Designing a minibinder against a bacterial YopX family protein

The exposed edge of a beta sheet poses a double chemical problem. Its backbone offers hydrogen bonds that require close alignment, while the neighbouring side chains mix oily and polar groups that a partner must also accommodate. Here a 78-residue minibinder meets such a site on a bacterial YopX family protein. All structures and changes in binding come from computation, with nothing measured.

Target sequence: MRKIIFRAKKTADKEWVLGGYVQAIQTDKETGFNKDTHFVMENNGLANEVDPETVCQYTGLTDKNGRKIFEGDICDFSVFDYNGSDTKYKGVVVYTGSRFMLWKSEKSEYYGSDGGFDLDWVVGQDDEFEIIGNIFYNPELIGD

Starting binder sequence: MSNEEELVALIEEINEETNYDFQVQIESSDEENIFSQLSKSLKDYKKVEKKGGKDEDDEELAAEIIASLLGLYKKKKK

The predicted pose of the binder on its target:
């Protein structure tokens, strides 16, 4: 089983933090209103409140530089055809259908003309797979 | 008693003593460490808050519980 790690941006300073994901749900007994708070807890026991939209799972895979690949990462990669020629792509890592995939858009709301690629398969056949940014700091790298 | 059972028991006590129901969901390969650390934080909070029962201060108590979950519990001032 791959190690379960999350990455997210702290609400206080917008810095990234890595660790275990903790969600606290607080329900007011009189009104029934819920408050949902999200944390990433470091090894030292510090639970950092994070923006839930930035919570990203570790995929269990690394790029050519040994960097851990997370949900929301924007990556350069190649897919090799039957000729041994490659087509170069830029895509975002998304979690859908119980697996990690590479899509042209973070939302993966439709399959474009190129469709999506299974992340595990792409990394397995492309030694030059590289993280170049993420959707939170570099949204301009992936067009809609 | 496992770390998870201890944490659940502490949360249940807090839910009985306040105007809030708290639920905690954890996702990590190191869940036992997280269970242990959250339980320590809540126990330390309970030691300081042994004067519970201030009904008009339920919102303040809820804030202290959240601070404990955040790992922001500070040593008693002075």
């Amino acid at each position: 089983m791959r190690k379960i790690i999350f990455r997210a941006k702290k609400t206080a300073d917008k810095e990234w933090v890595l660790g275990g994901y903790v969600q606290a749900i607080q329900t007011d007994k009189e009104t029934g209103f819920n408050k949902d708070t999200h944390f990433v807890m470091e090894n030292n026991g510090l639970a950092n409140e994070v923006d839930p939209e930035t919570v990203c799972q570790y995929t269990g895979l690394t790029d050519k530089n040994g960097r851990k690949i997370f949900e929301g990462d924007i990556c350069d990669f190649s897919v090799f055809d039957y000729n041994g020629s490659d087509t170069k792509y830029k895509g975002v890592v998304v979690y859908t259908g119980s697996r990690f995939m590479l899509w042209k858009s973070e939302k993966s709301e439709y399959y474009g003309s190129d469709g999506g690629f299974d992340l595990d398969w792409v990394v397995g056949q492309d030694d030059e797979f590289e993280i170049i940014g993420n959707i939170f700091y570099n949204p301009e790298l992936i067009g809609d | 008693m496992s770390n998870e059972e201890e944490l659940v028991a502490l949360i249940e006590e807090i839910n009985e003593e306040t105007n809030y129901d708290f639920q905690v969901q954890i996702e990590s390969s190191d869940e036992e460490n997280i269970f242990s650390q959250l339980s320590k934080s809540l126990k330390d909070y309970k030691k300081v808050e042994k004067k519970g029962g201030k009904d008009e201060d339920d919102e303040e108590l809820a804030a202290e519980i959240i601070a404990s979950l955040l790992g922001l519990y500070k040593k008693k001032k002075k």

The binder's strand pairs antiparallel with the target strand running from Tyr21 to Thr27, and its second and third helices rest near the target's Phe39 and Met41. Each trial swaps binder residues in the reference, the best design so far, which begins as the starting sequence.

Trial 1 combines D21H and V24R in the strand with S29L in the following loop, and predicted binding is sharply reduced. The variant cannot be placed reliably on the target. In the reference, binder Asp21 pairs with target Thr27, Val24 only grazes the target, and Ser29 hydrogen bonds to the backbone of target Ile4. Leucine lacks serine's hydroxyl, but any of the swaps could be responsible.

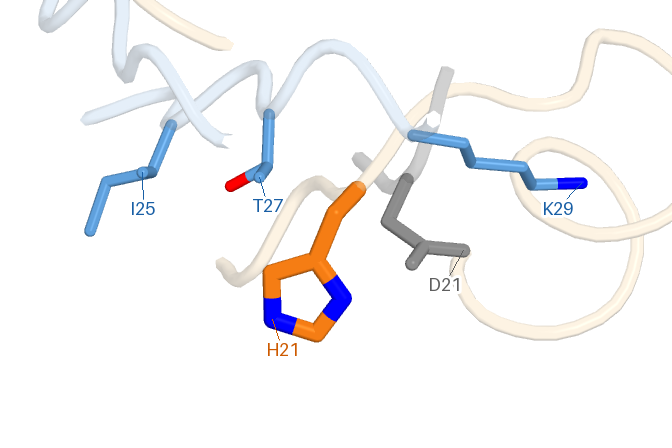
D21H laid onto the reference pose near target Thr27 and Lys29, with the old side chain gray, the new one orange and target residues blue. Dashes in these pictures mark polar contacts in a single prediction; the text counts only contacts that most of the models share.

Trial 2 makes the loop swaps N19F and S28D and the strand swap Y20H, and comes out far behind in the prediction. No dependable pose emerges. Binder Asn19 had hydrogen bonded to target Asp28, which a phenylalanine side chain cannot do, and Tyr20 had rested on target Gln26 and Asp28. Binder Ser28 made little contact. The effects cannot be separated.

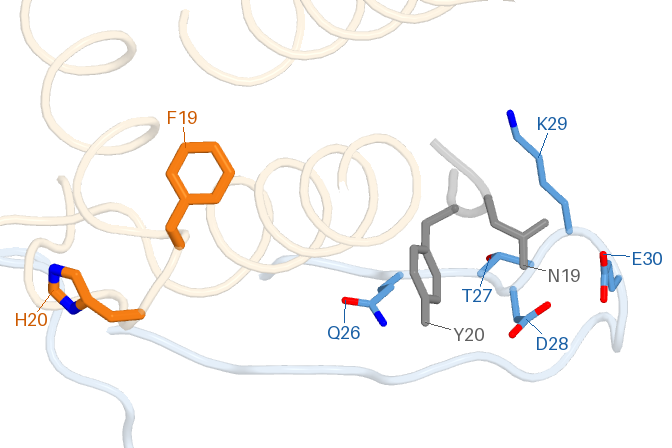
Y20H and N19F laid onto the reference pose beside target Gln26, Asp28 and Lys29.

Trial 3, L38G in the second helix, underperforms badly in silico. Binder Leu38 lies against target Met41, and with glycine the binding position becomes uncertain. Glycine removes that nonpolar contact and tends to destabilize helices, so both interface and fold may suffer.

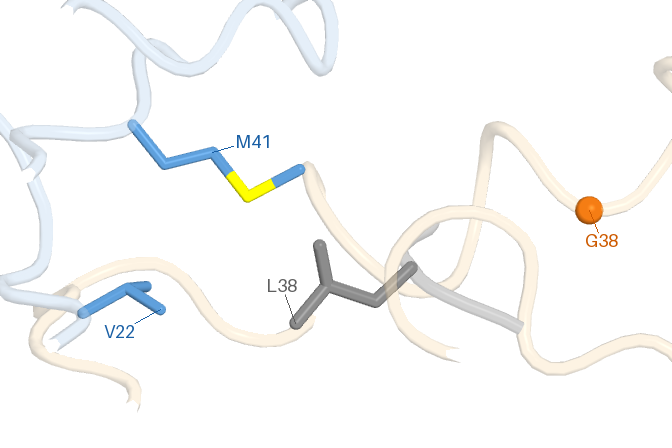
L38G laid onto the reference pose near target Val22 and Met41.

Trial 4 joins I34E and L38R in the second helix with L69I in the third, and predicted binding is greatly reduced. No convincing complex forms. Binder Ile34 and Leu38 both covered target Met41, whereas Leu69 hardly reached the target. Placing charges on this oily surface is a plausible cause.

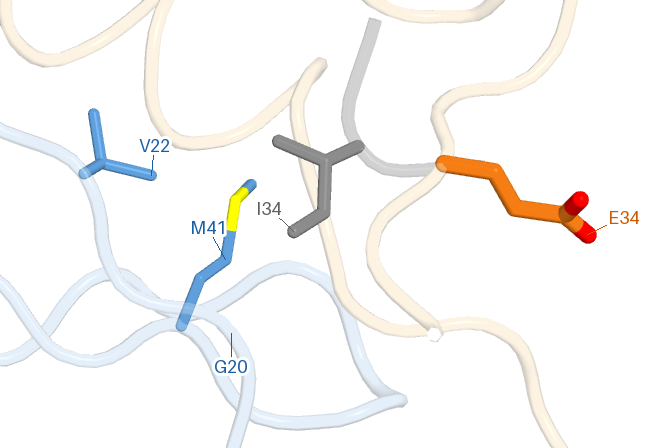
I34E laid onto the reference pose near target Gly20, Val22 and Met41.

Trial 5, with Y20E and F22L in the strand and G71D in a loop after the third helix, comes out behind in the prediction. Its placement is unreliable. The rings of binder Tyr20 and Phe22 had leaned on target Gln26, while Gly71 merely brushed target Ala47. Losing the rings may matter, as may bringing glutamate near target Asp28.

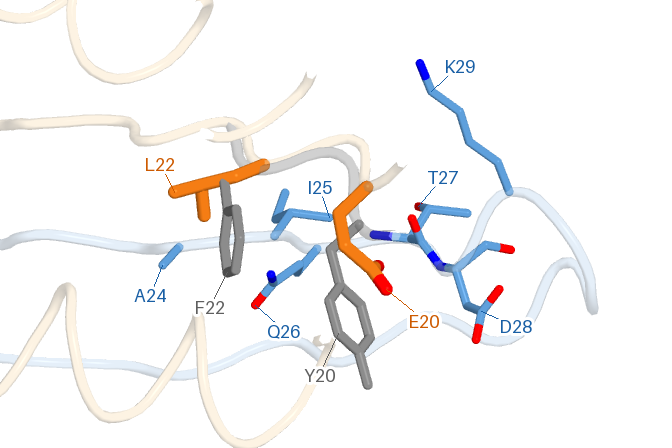
Y20E and F22L beside target Gln26, Thr27 and Asp28.

Trial 6 tests L38R alone, and it underperforms in silico. The pose is again uncertain. Arginine is long and suits a helix, so the result suggests that target Met41 favors a nonpolar neighbour such as the original leucine.

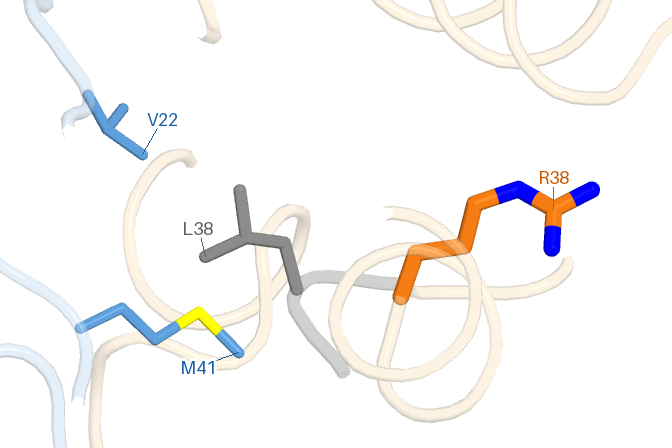
L38R near target Val22 and Met41.

Trial 7 makes L70A in the third helix, and predicted binding is improved. Binder Leu70 touched target Phe39 and Glu49. Alanine keeps only Phe39, but binder Ile66 now reaches target Thr37 and Phe39. Removing a branched side chain may let the helix settle more comfortably. This design becomes the reference.

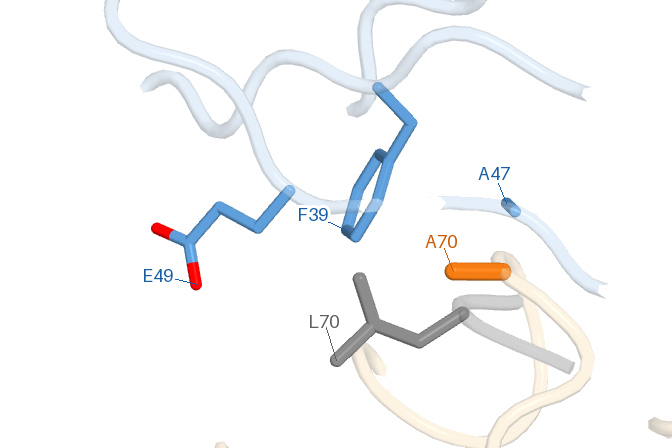
L70A near target Phe39, Ala47 and Glu49.

Trial 8 combines Y20F and Q23E in the strand with Q37H in the second helix, leaving predicted binding essentially unchanged. Binder Phe20 still rests on target Asp28, so the tyrosine hydroxyl appears dispensable. Binder Glu23 keeps the backbone pairing with target Ile25, and His37 adds target Gly45 to its contact with Met41. The swaps are not kept.

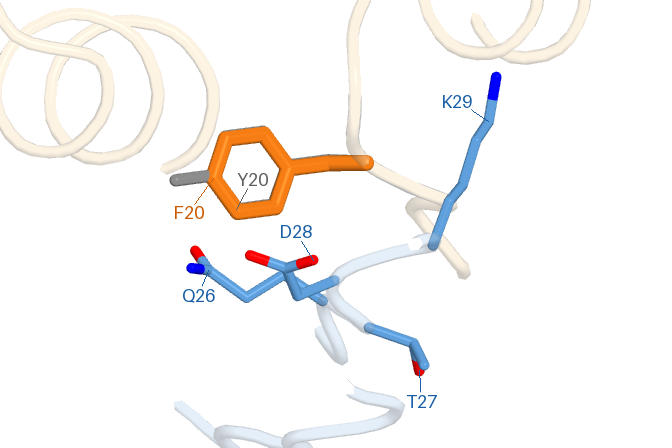
Y20F beside target Gln26 and Asp28.

Trial 9 isolates Q37H, which comes out about level in the prediction. Binder His37 again touches target Met41 and Gly45, and Ile34 picks up target Gly20. These added contacts bring no evident benefit, and the reference stands.

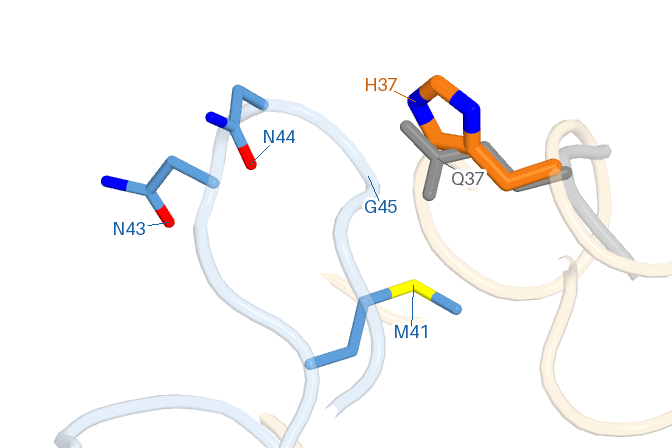
Q37H near target Met41 and Gly45.

Trial 10, with Q25R in the strand, K40E in the second helix and S68A in the third, outperforms the reference in silico. Binder Arg25 preserves the backbone pairing with target Gln23 and adds a side-chain hydrogen bond to it, while binder Leu72 gains contact with target Ala47. Binder positions 40 and 68 make no lasting target contact before or after, though they could affect helix stability. No swap can take sole credit, and all three enter the reference.

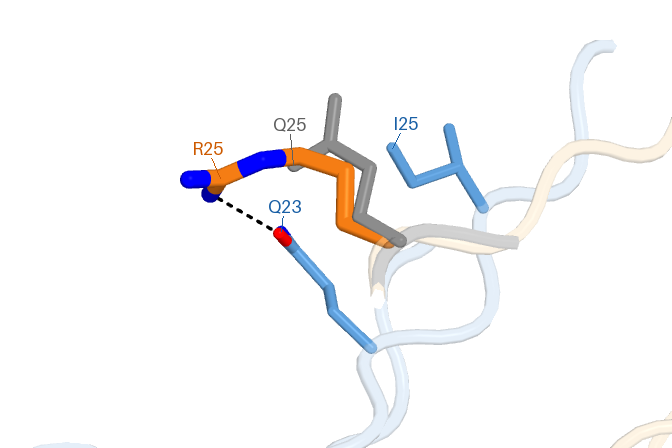
Q25R beside target Gln23 and Ile25.

Trial 11 brings together Q23H in the strand, L38A in the second helix and A62F in the third, and predicted binding is strongly reduced. Binder His23 keeps its backbone pairing but stops nestling against target Ile25, and Ala38 loses target Met41. Binder Phe62 gains contact with target Gln26 and Lys35, while Leu72 leaves target Ala47. Uncovering Met41 is a likely contributor, given the earlier single swaps of Leu38.

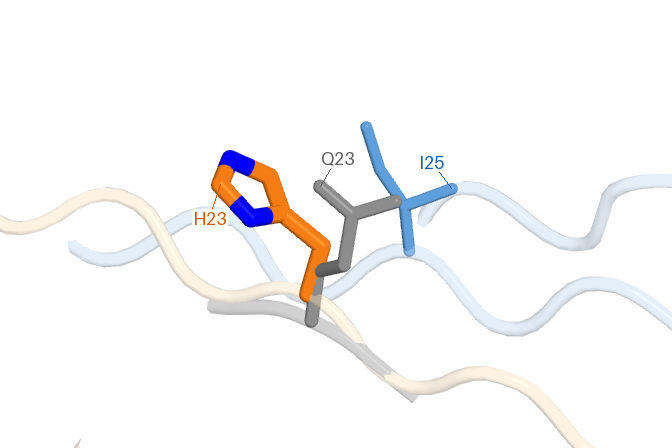
Q23H beside target Ile25.

Trial 12 introduces D21Y and E27Y in the strand and L38W in the second helix, and falls far behind in the prediction. Both tyrosines retain their backbone pairing, but binder position 21 loses target Lys29. Binder Trp38 reaches target Val22 as well as Met41. Meanwhile, binder Ser29 loses its backbone pairing with target Ile4, and Arg25 its side-chain bond to target Gln23. The bulky rings may together disturb the fit along the strand.

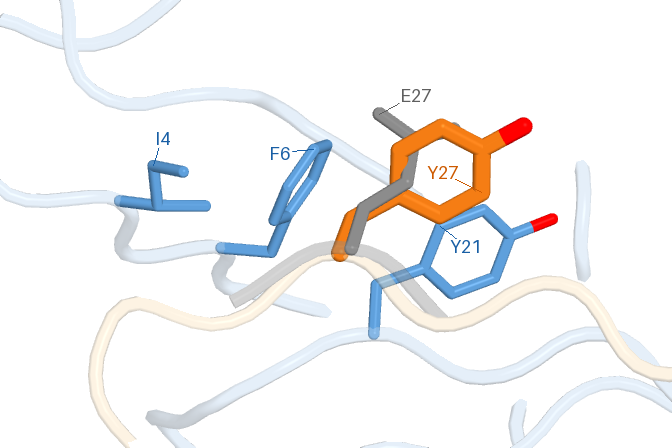
E27Y near target Ile4, Phe6 and Tyr21.

Trial 13 repeats Q37H on the current reference, and predicted binding is about the same. Histidine meets target Gly45, which glutamine only skimmed, while binder Gln23 loses its side-chain contact with target Ile25. The swap is not adopted.

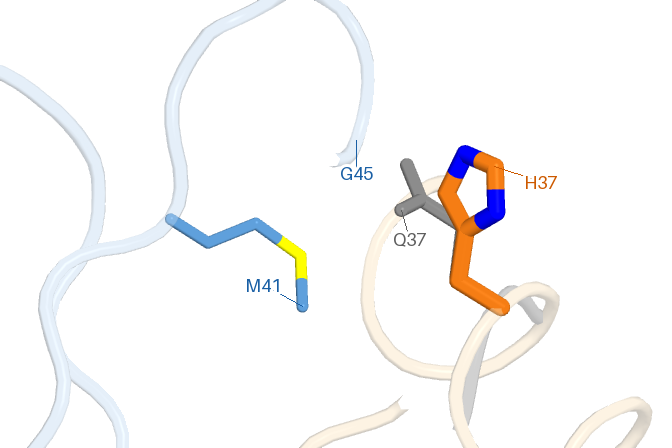
Q37H near target Met41 and Gly45.

Trial 14, I26E in the strand, underperforms by a wide margin in silico. Binder Ile26 sits against target Val22, and the glutamate variant finds no trustworthy pose. Burying a carboxylate beside valine is probably costly, and glutamate also favors strands less than isoleucine does.

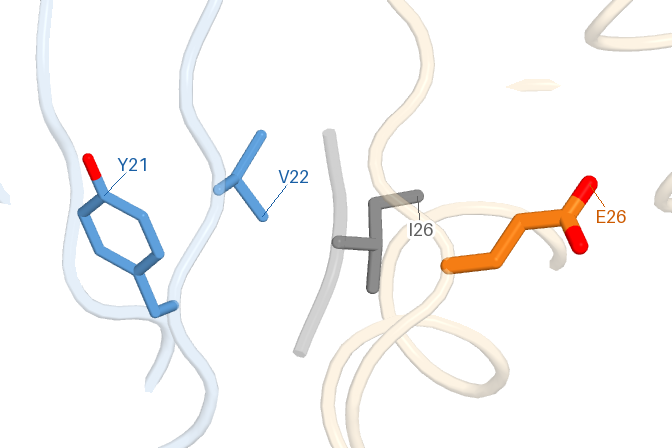
I26E laid onto the reference pose beside target Tyr21 and Val22.

Trial 15 combines Y20F and Q23E in the strand with A70M in the third helix, and comes out ahead in the prediction. Where alanine touched only target Phe39, binder Met70 also reaches Val22, Met41 and Ala47. Binder Phe20 keeps target Asp28 but gives up Gln26, and Glu23 preserves the contacts with target Ile25. Binder Asn19 regains its hydrogen bond to target Asp28, although the Arg25 side-chain bond and Leu72 contact disappear.

Methionine is the likeliest source of the gain, since the other swaps were part of a neutral combination in trial 8, but it is not tested alone. Its flexible, unbranched chain may fill a space that leucine fitted awkwardly and alanine left open. All three swaps pass into the reference.

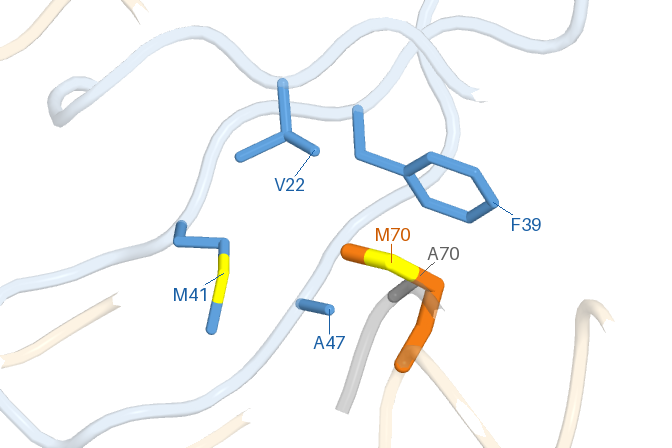
A70M among target Val22, Phe39, Met41 and Ala47.

Trial 16 makes F22Y in the strand, and predicted binding is reduced. Tyrosine keeps the contact with target Gln26 and adds a hydrogen bond to it. Binder Phe20 and Gln37 gain contacts too, but Ile66 loses target Ala24 and Phe39, and Met70 loses target Met41. Accommodating the hydroxyl may shift the third helix, costing more than the new bond returns.

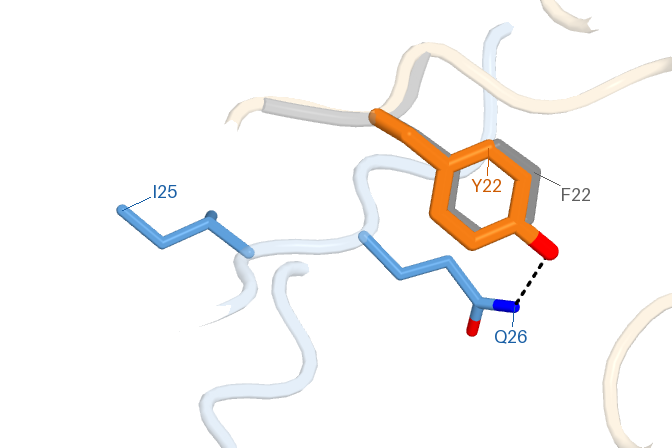
F22Y beside target Ile25 and Gln26.

Trial 17, with A9K in the first helix and R25K and I26V in the strand, performs on a par with the reference in silico. Binder position 9 stays clear of the target. Binder Lys25 keeps arginine's contacts with target Gln23 and Ile25, and Val26 still meets target Val22, so these conservative changes appear tolerated. Other contacts come and go, and the reference remains.

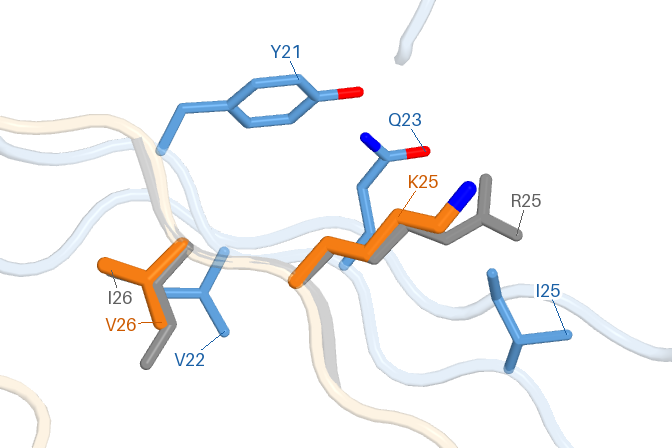
R25K and I26V beside target Val22, Gln23 and Ile25.

Trial 18 makes F20L in the strand, Q37N in the second helix and I66E in the third, and predicted binding is heavily reduced. Binder Leu20 still touches target Asp28, and position 37 remains peripheral. Binder Glu66 abandons target Ala24 and Phe39 for a salt bridge with Lys35 and a hydrogen bond to Thr37, while Met70 loses target Val22. Exposed polar bonds may be poor compensation for nonpolar burial, though I66E is not isolated.

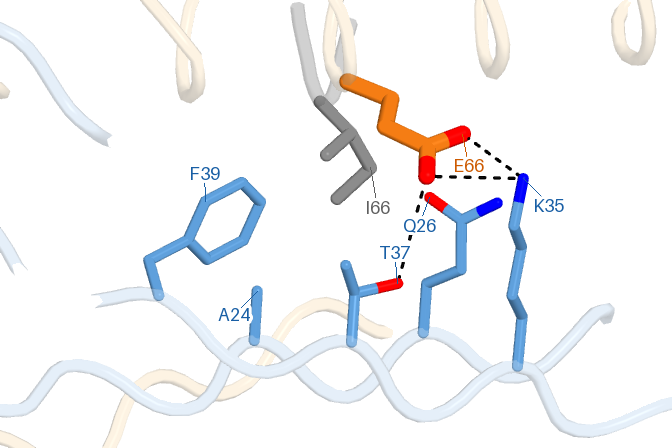
I66E near target Ala24, Lys35, Thr37 and Phe39.

Trial 19 combines R25K in the strand with N33K and Q37H in the second helix, and predicted binding is effectively unchanged. Binder Lys25 preserves arginine's contacts, and Lys33 just grazes target Asn43. Binder His37 gains target Met41 and Gly45 as Met70 loses Met41 and Ala47, perhaps an even trade. The reference is retained.

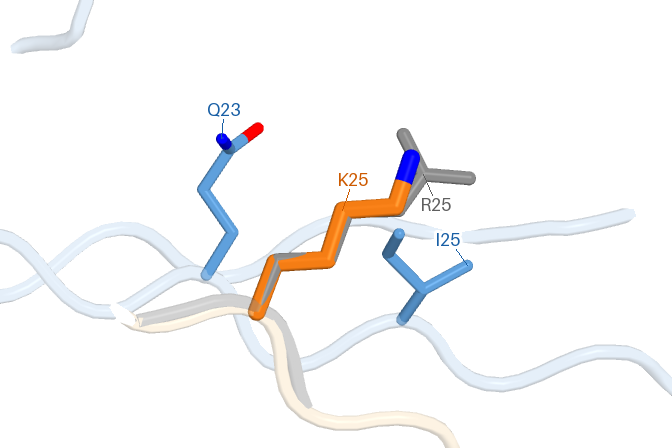
R25K beside target Gln23 and Ile25.

The best design is that of trial 15, which comes out far ahead of the start in the prediction and has a confidently modelled interface. Relative to the start, it carries Y20F, Q23E, Q25R, K40E, S68A and L70M.

Final binder sequence: MSNEEELVALIEEINEETNFDFEVRIESSDEENIFSQLSESLKDYKKVEKKGGKDEDDEELAAEIIAALMGLYKKKKK

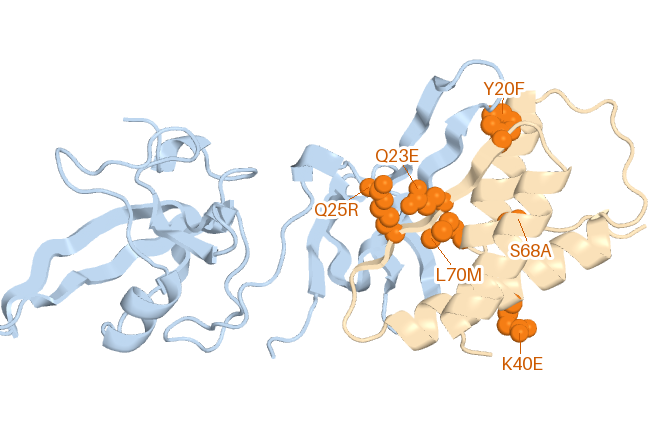
The final complex, with the target pale blue, the binder pale orange and side chains that differ from the start shown as orange spheres.

The predictions favor a binder that extends the target's sheet. Binder positions 21, 23, 25 and 27 pair through their backbones with target Thr27, Ile25, Gln23 and Tyr21, and binder Asn19 and Ser29 secure the ends with hydrogen bonds. Glutamine or glutamate serves at binder position 23, and arginine or lysine at 25. Aromatic rings fit at 20 and 22, with phenylalanine preferred over tyrosine at 22.

Beside the strand, the predictions favor nonpolar cover for target Val22, Ala24, Phe39, Met41 and Ala47. The binder supplies it with isoleucine or valine at 26, isoleucine at 34 and 66, leucine at 38 and flexible methionine at 70, while position 37 accepts glutamine or histidine. The changes to avoid are charges on this patch, stripping away Leu38, adding several bulky rings at once, and gaining polar bonds at the expense of nonpolar packing.